The target is a DUF2147 domain-containing protein from Bacteroidota. Its binding site consists of a largely hydrophobic loop and the two β-strands that flank it.

Target sequence: MILDKIRPVFFAILALAFFHSSSFAAGTDPLIGVWYNQDKDAKIEIYKCGEKFCGKIVWLKNPKDDAGKEKLDTKNPDKDLRSKPIMGINLLKGFTAEGDGEYEGGTIYNPKEGKTYSCELKLKKAGKQLKVRGYIGISLIGKTQYWDRAE

Starting binder sequence: EEIYEIKVKNFKSDEEFMEYLREQLQEMRDEPDSPEARAAAELYLAIRNGDDYDAWMDENGILKFRRL

The target loop runs Ile138, Ser139, Leu140, Ile141 and Gly142, and the strands contribute Lys131, Arg133, Lys143, Thr144 and Tyr146. The binder is a 68-residue miniprotein, and every substitution is made in it. Each variant is built on and compared with the reference, the best design up to that point. All structures and effects described here are computed, not measured experimentally.

## Variant 1

The substitutions are Ile47→Val, Asp52→Ser and Tyr53→Met. Ile47 and Tyr53 pack against target Leu140, Tyr53 also hydrogen-bonds to Arg133 and the Leu140 backbone, and Asp52 forms a salt bridge with target Lys131 and a hydrogen bond with Tyr146. Their predicted effect on binding is to weaken it sharply. No reliable pose emerges, plausibly because a charge pair and some hydrophobic packing are removed together.

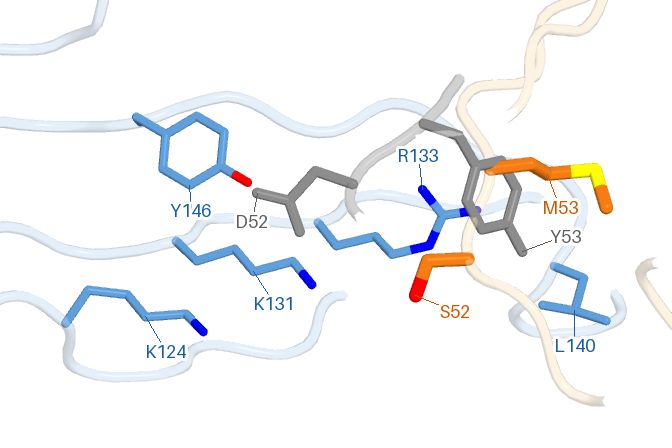
Tyr53→Met and Asp52→Ser near target Lys131, Arg133, Leu140 and Tyr146, with old side chains gray, new ones orange and target residues blue. Each close-up shows one of several predicted models, with close polar atoms joined by dashes; some don't hold up in repeat predictions, and the text doesn't count them.

## Variant 2

Asp14→Glu lengthens a first-helix residue that hydrogen-bonds to target Ser139, and Ala55→Lys alters a second-strand residue whose backbone pairs with target Gly142. Following these changes, the binder is predicted to bind much more weakly. Its placement is uncertain, but a long, charged lysine may fit poorly where the two backbones meet.

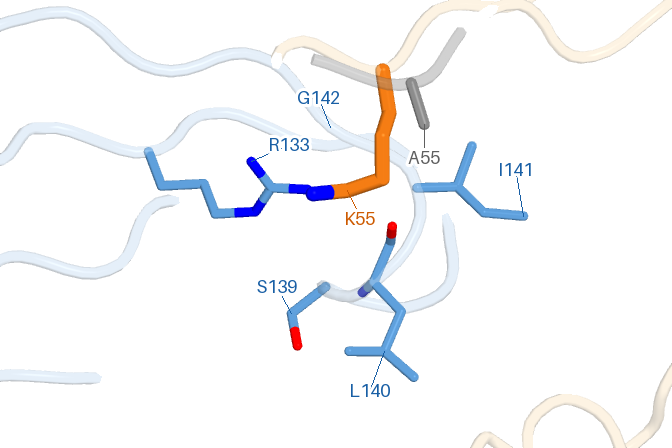
Ala55→Lys laid onto the reference pose, near target Arg133, Ile141 and Gly142.

## Variant 3

Asp14→Asn and Phe17→Leu both lie in the first helix. Asp14 contacts target Ser139 and Leu140, while Phe17 packs against Ile138, Leu140 and Ile141. Under this pair, predicted affinity goes up, and the variant becomes the reference. Asn14 keeps the earlier contacts and adds hydrogen bonds to the backbone of Ser139 and Leu140, while Leu17 retains Ile138 and Leu140. Unlike a carboxylate, an amide can donate hydrogen bonds, which may explain the gain, although the leucine could also contribute.

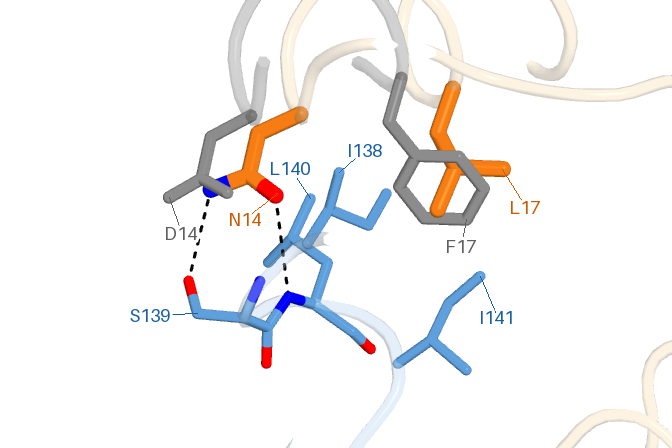
Asp14→Asn and Phe17→Leu beside target Ile138, Ser139, Leu140 and Ile141.

## Variant 4

Ile47→Leu changes a second-helix contact with target Leu140, and Met57→Ser changes a second-strand residue that rests against target Ile141. With these on the binder, predicted binding is far below that of the reference. The complex cannot be modelled with confidence. Serine probably leaves Ile141 less covered, and leucine's different branching may also disturb the fit.

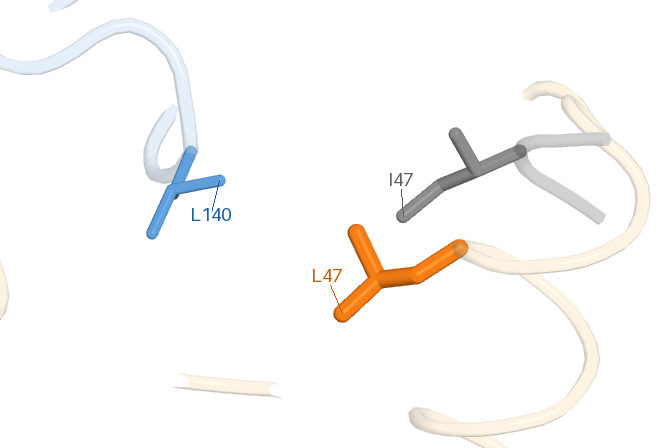
Ile47→Leu next to target Leu140.

## Variant 5

Tyr53→Arg replaces the ring lying against target Leu140, and Leu68→Phe enlarges the terminal residue touching target Thr144. Compared with the reference, the variant is predicted to be far worse. No dependable pose is found. An arginine would bring positive charge close to target Arg133, a possible source of repulsion.

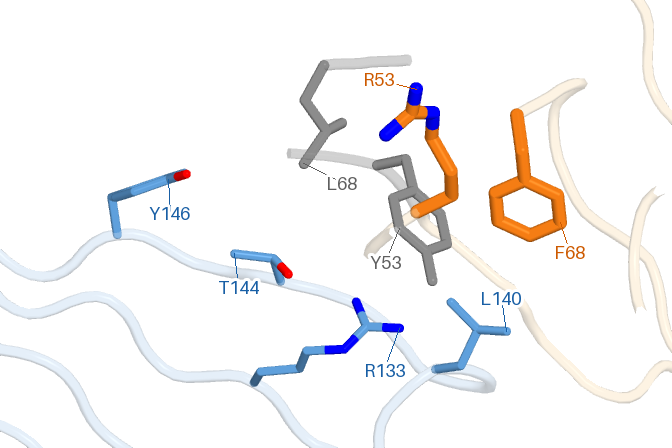
Tyr53→Arg and Leu68→Phe with target Arg133, Leu140, Thr144 and Tyr146.

## Variant 6

This variant combines Asp54→Ser, Ala55→Ser and Leu68→Lys. Asp54 touches target Lys143 and hydrogen-bonds to the Thr144 backbone, Ala55 meets Ile141 and Gly142, and Leu68 packs against Thr144. What the three do to predicted binding is weaken it greatly. The binder has no well-defined position. Removing an acid and adding a lysine probably suits this positively charged part of the target poorly.

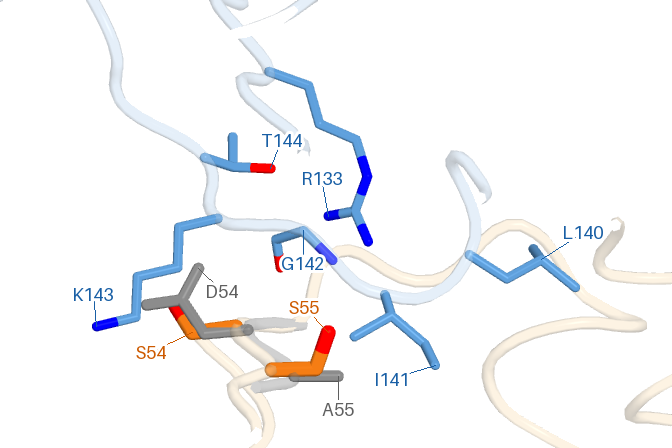
Ala55→Ser and Asp54→Ser laid onto the reference pose, near target Ile141, Gly142, Lys143 and Thr144.

## Variant 7

Leu17→Ile and Leu68→Ile exchange two leucines for their isomer. The first packs against target Ile138 and Leu140, the second against Thr144. Following the exchange, the binder is expected to bind far more weakly. All these contacts persist and Ile17 also reaches Ile141, so the contacts do not explain the loss. A β-branched side chain may sit less comfortably in the first helix.

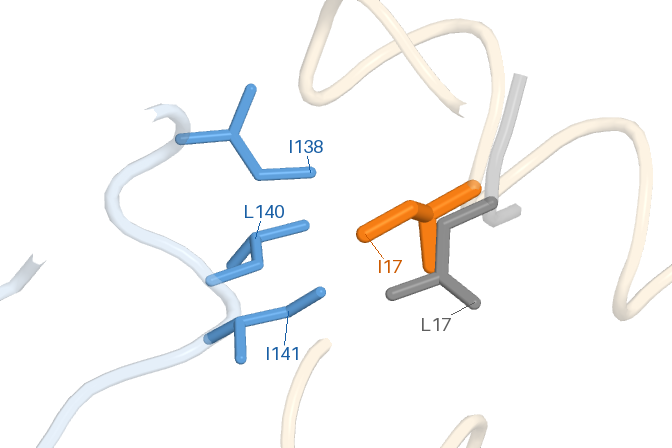
Leu17→Ile beside target Ile138, Leu140 and Ile141.

## Variant 8

Asp54→Asn neutralizes the residue contacting target Lys143 and Thr144, while Ala55→Gln and Leu63→Gln replace two residues that pack against target Ile141. Under these substitutions, computed affinity drops steeply. No trustworthy pose remains, perhaps because two polar amides make poor neighbours for Ile141.

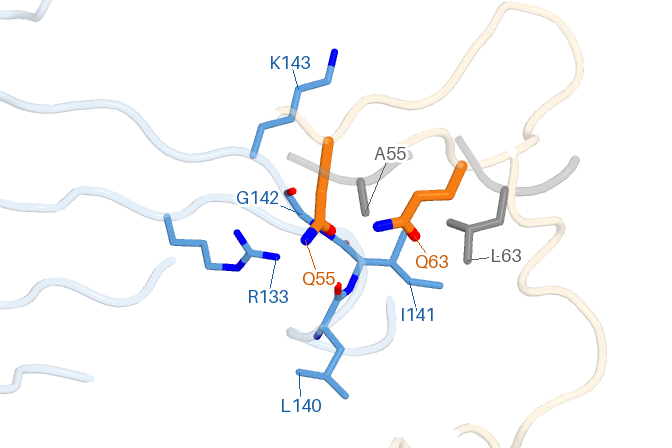
Ala55→Gln and Leu63→Gln laid onto the reference pose, near target Leu140, Ile141 and Gly142.

## Variant 9

The substitutions are Ser13→Gly, Asp52→Glu and Ala55→Ser. Ser13 only grazes target Ile138, Asp52 bonds to Lys131 and Tyr146, and Ala55 lies against Ile141 and Gly142. With all three, predicted binding is down substantially against the reference. The pose is unresolved. Glutamate preserves the charge, so its extra length, the polarity of Ser55 or the flexibility of Gly13 could be responsible.

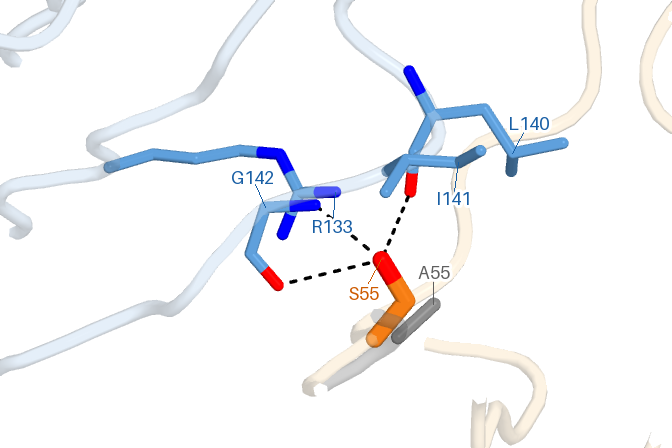
Ala55→Ser near target Arg133, Leu140, Ile141 and Gly142.

## Variant 10

Met18→Arg changes a first-helix contact with target Leu140. Asp54→Tyr and Leu68→Phe introduce rings at two positions touching target Thr144, the former also touching Lys143. The predicted result is much worse than the reference. No convincing complex forms in the model, possibly because charge is placed beside Leu140 and bulk against the target strand.

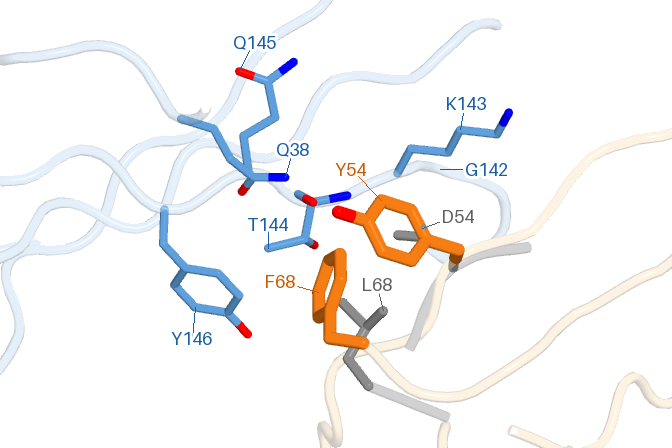
Asp54→Tyr and Leu68→Phe laid onto the reference pose, near target Lys143, Thr144 and Tyr146.

## Variant 11

Asn14→Asp restores the starting residue at a position bonded to target Ser139 and Leu140, and Tyr53→Met removes the ring beside target Arg133 and Leu140. Their computed effect is to weaken binding severely. The binder cannot be placed reliably. Because the starting design holds a pose with Asp14, suspicion falls mainly on the loss of tyrosine.

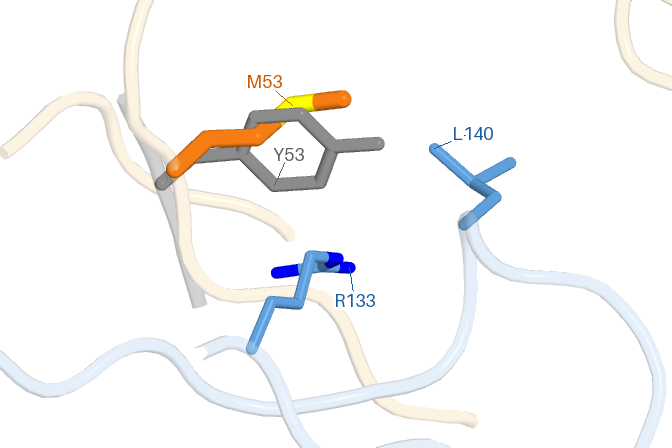
Tyr53→Met beside target Arg133 and Leu140.

## Variant 12

Asn14→Asp and Leu17→Tyr alter residues contacting the target loop from Ile138 to Leu140, and Ala55→Ile enlarges the residue meeting Ile141 and Gly142. Following these changes, modelled binding is much weaker. Asp14 lacks the hydrogen bonds to the loop backbone, although Ile55 still pairs with Gly142. Target Ile141 gains contacts with binder Tyr17 and Val8 but loses Leu63. The missing bonds and crowding around Ile141 are both plausible causes.

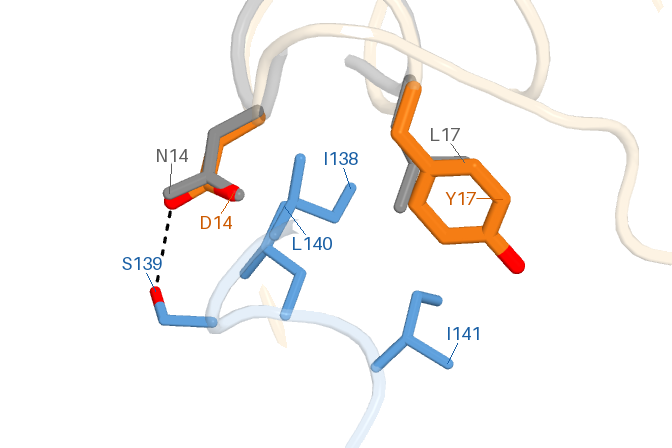
Asn14→Asp and Leu17→Tyr beside target Ile138, Ser139, Leu140 and Ile141.

## Variant 13

Phe11→Tyr changes a loop residue that only brushes target Ile138, and Asn14→His replaces the amide bonded to target Ser139 and Leu140. Under this pair, predicted affinity falls a long way. Tyr11 packs against Ile138 and Ile141, but His14 makes none of the asparagine's hydrogen bonds, and binder Met18 loses contact with Leu140. These losses probably outweigh the added packing.

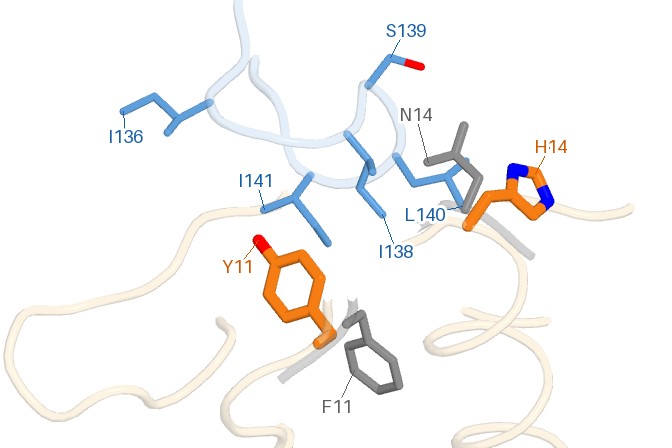
Asn14→His and Phe11→Tyr near target Ile138, Ser139, Leu140 and Ile141.

## Variant 14

Phe11→Pro alters the same marginal contact with target Ile138, and Arg67→Pro changes a third-strand residue with no steady target contact. With both prolines, predicted binding is up against the reference, and both are carried forward. Pro11 packs against Ile138 and Ile141, while Pro67 makes no lasting contact. Tyr11 reaches the same partners in variant 13, so the benefit may depend on keeping Asn14 or on a stiffer backbone, and neither proline can be credited alone.

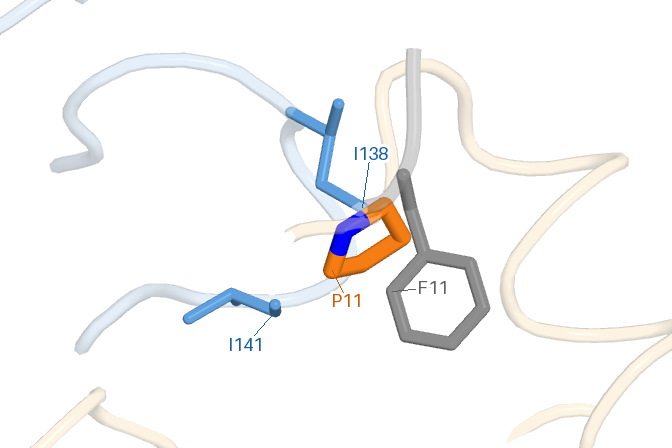
Phe11→Pro beside target Ile138 and Ile141.

## Variant 15

Asp54→Phe replaces the acid contacting target Lys143 and Thr144, and Leu68→Ile reshapes another contact with Thr144. Relative to the reference, the prediction is far worse. No reliable pose is obtained. Phenylalanine offers neither negative charge nor side-chain hydrogen bonding, but Ile68 also appears in variant 7 and may share responsibility.

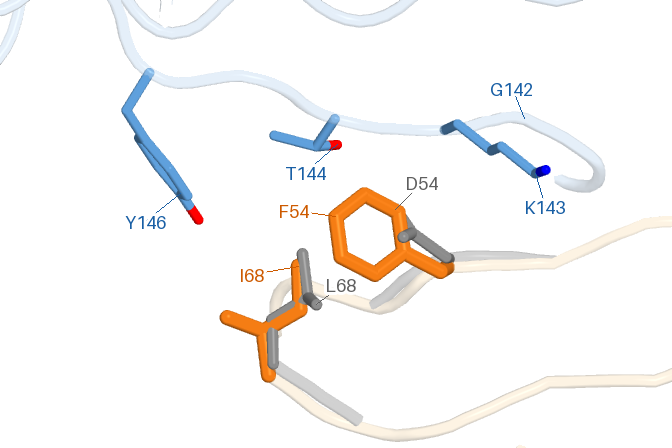
Asp54→Phe and Leu68→Ile laid onto the reference pose, near target Lys143, Thr144 and Tyr146.

## Variant 16

Glu27→Leu in the first helix and Arg66→Val in the third strand replace charged residues that make no persistent target contact. What they do to predicted binding is leave it about as it is, and the reference is retained. Neither new side chain engages the target, which probably explains the lack of effect.

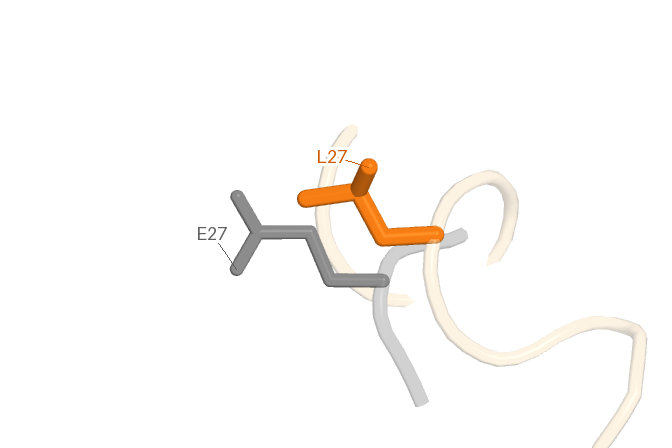
Glu27→Leu, with no target residue close enough to be drawn.

## Variant 17

Ile6→Phe lies in the first strand, and Ala46→Leu and Arg48→Met lie in the second helix. None of the original residues steadily touches the target. Following these substitutions, the binder is predicted to bind more strongly, and all three are kept. The new side chains also stay clear of the target, but binder Ala55 regains a contact with Ile141 seen in earlier references. Improved packing within the binder is a possible explanation, though the contacts do not establish it.

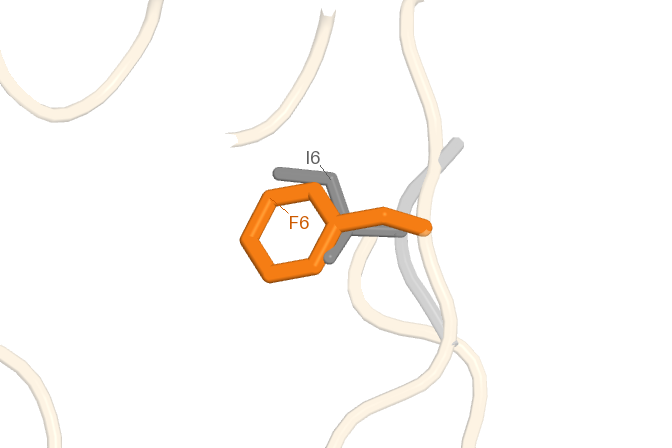
Ile6→Phe, with no target residue close enough to be drawn.

## Final design and requirements of the site

Variant 17 is the best design overall, with a confidently modelled interface and far better predicted binding than the start. It carries Ile6→Phe, Phe11→Pro, Asp14→Asn, Phe17→Leu, Ala46→Leu, Arg48→Met and Arg67→Pro.

Final binder sequence: EEIYEFKVKNPKSNEELMEYLREQLQEMRDEPDSPEARAAAELYLLIMNGDDYDAWMDENGILKFRPL

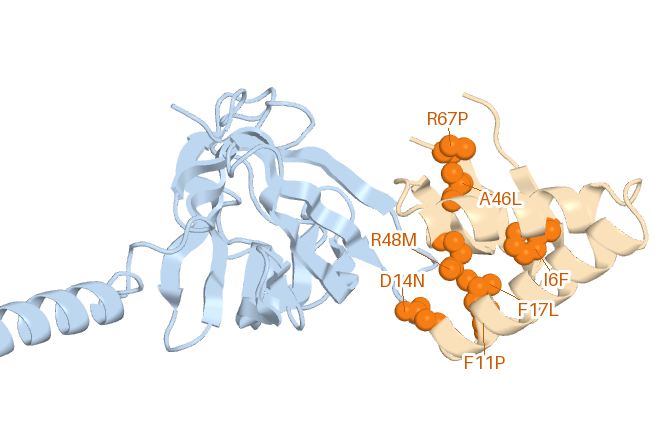
The whole final complex, with the target pale blue, the binder pale orange and side chains that differ from the start as orange spheres.

The predictions favor a closely fitted, nonpolar surface around target Ile138, Leu140 and Ile141, supplied by binder Pro11, Leu17, Met18, Ile47, Ala55, Met57 and Leu63, together with the ring of Tyr53. At position 14 they favor asparagine, which hydrogen-bonds to Ser139 and the loop backbone.

Along the target strands, the favored arrangement has short acidic side chains at binder positions 52 and 54, beside Lys131 and Lys143. Tyr53 bonds to Arg133, the small Ala55 pairs its backbone with Gly142, and Trp56 and Leu68 pack against Lys143 and Thr144, respectively.

Every variant altering position 47, 52 to 55 or 68 is predicted to bind far more weakly, although each carries several substitutions, so no single one is shown to be the cause. The predictions argue for preserving these positions and for avoiding polar side chains against the hydrophobic loop residues, added positive charge near the target's basic residues, and extra bulk where the strands pair.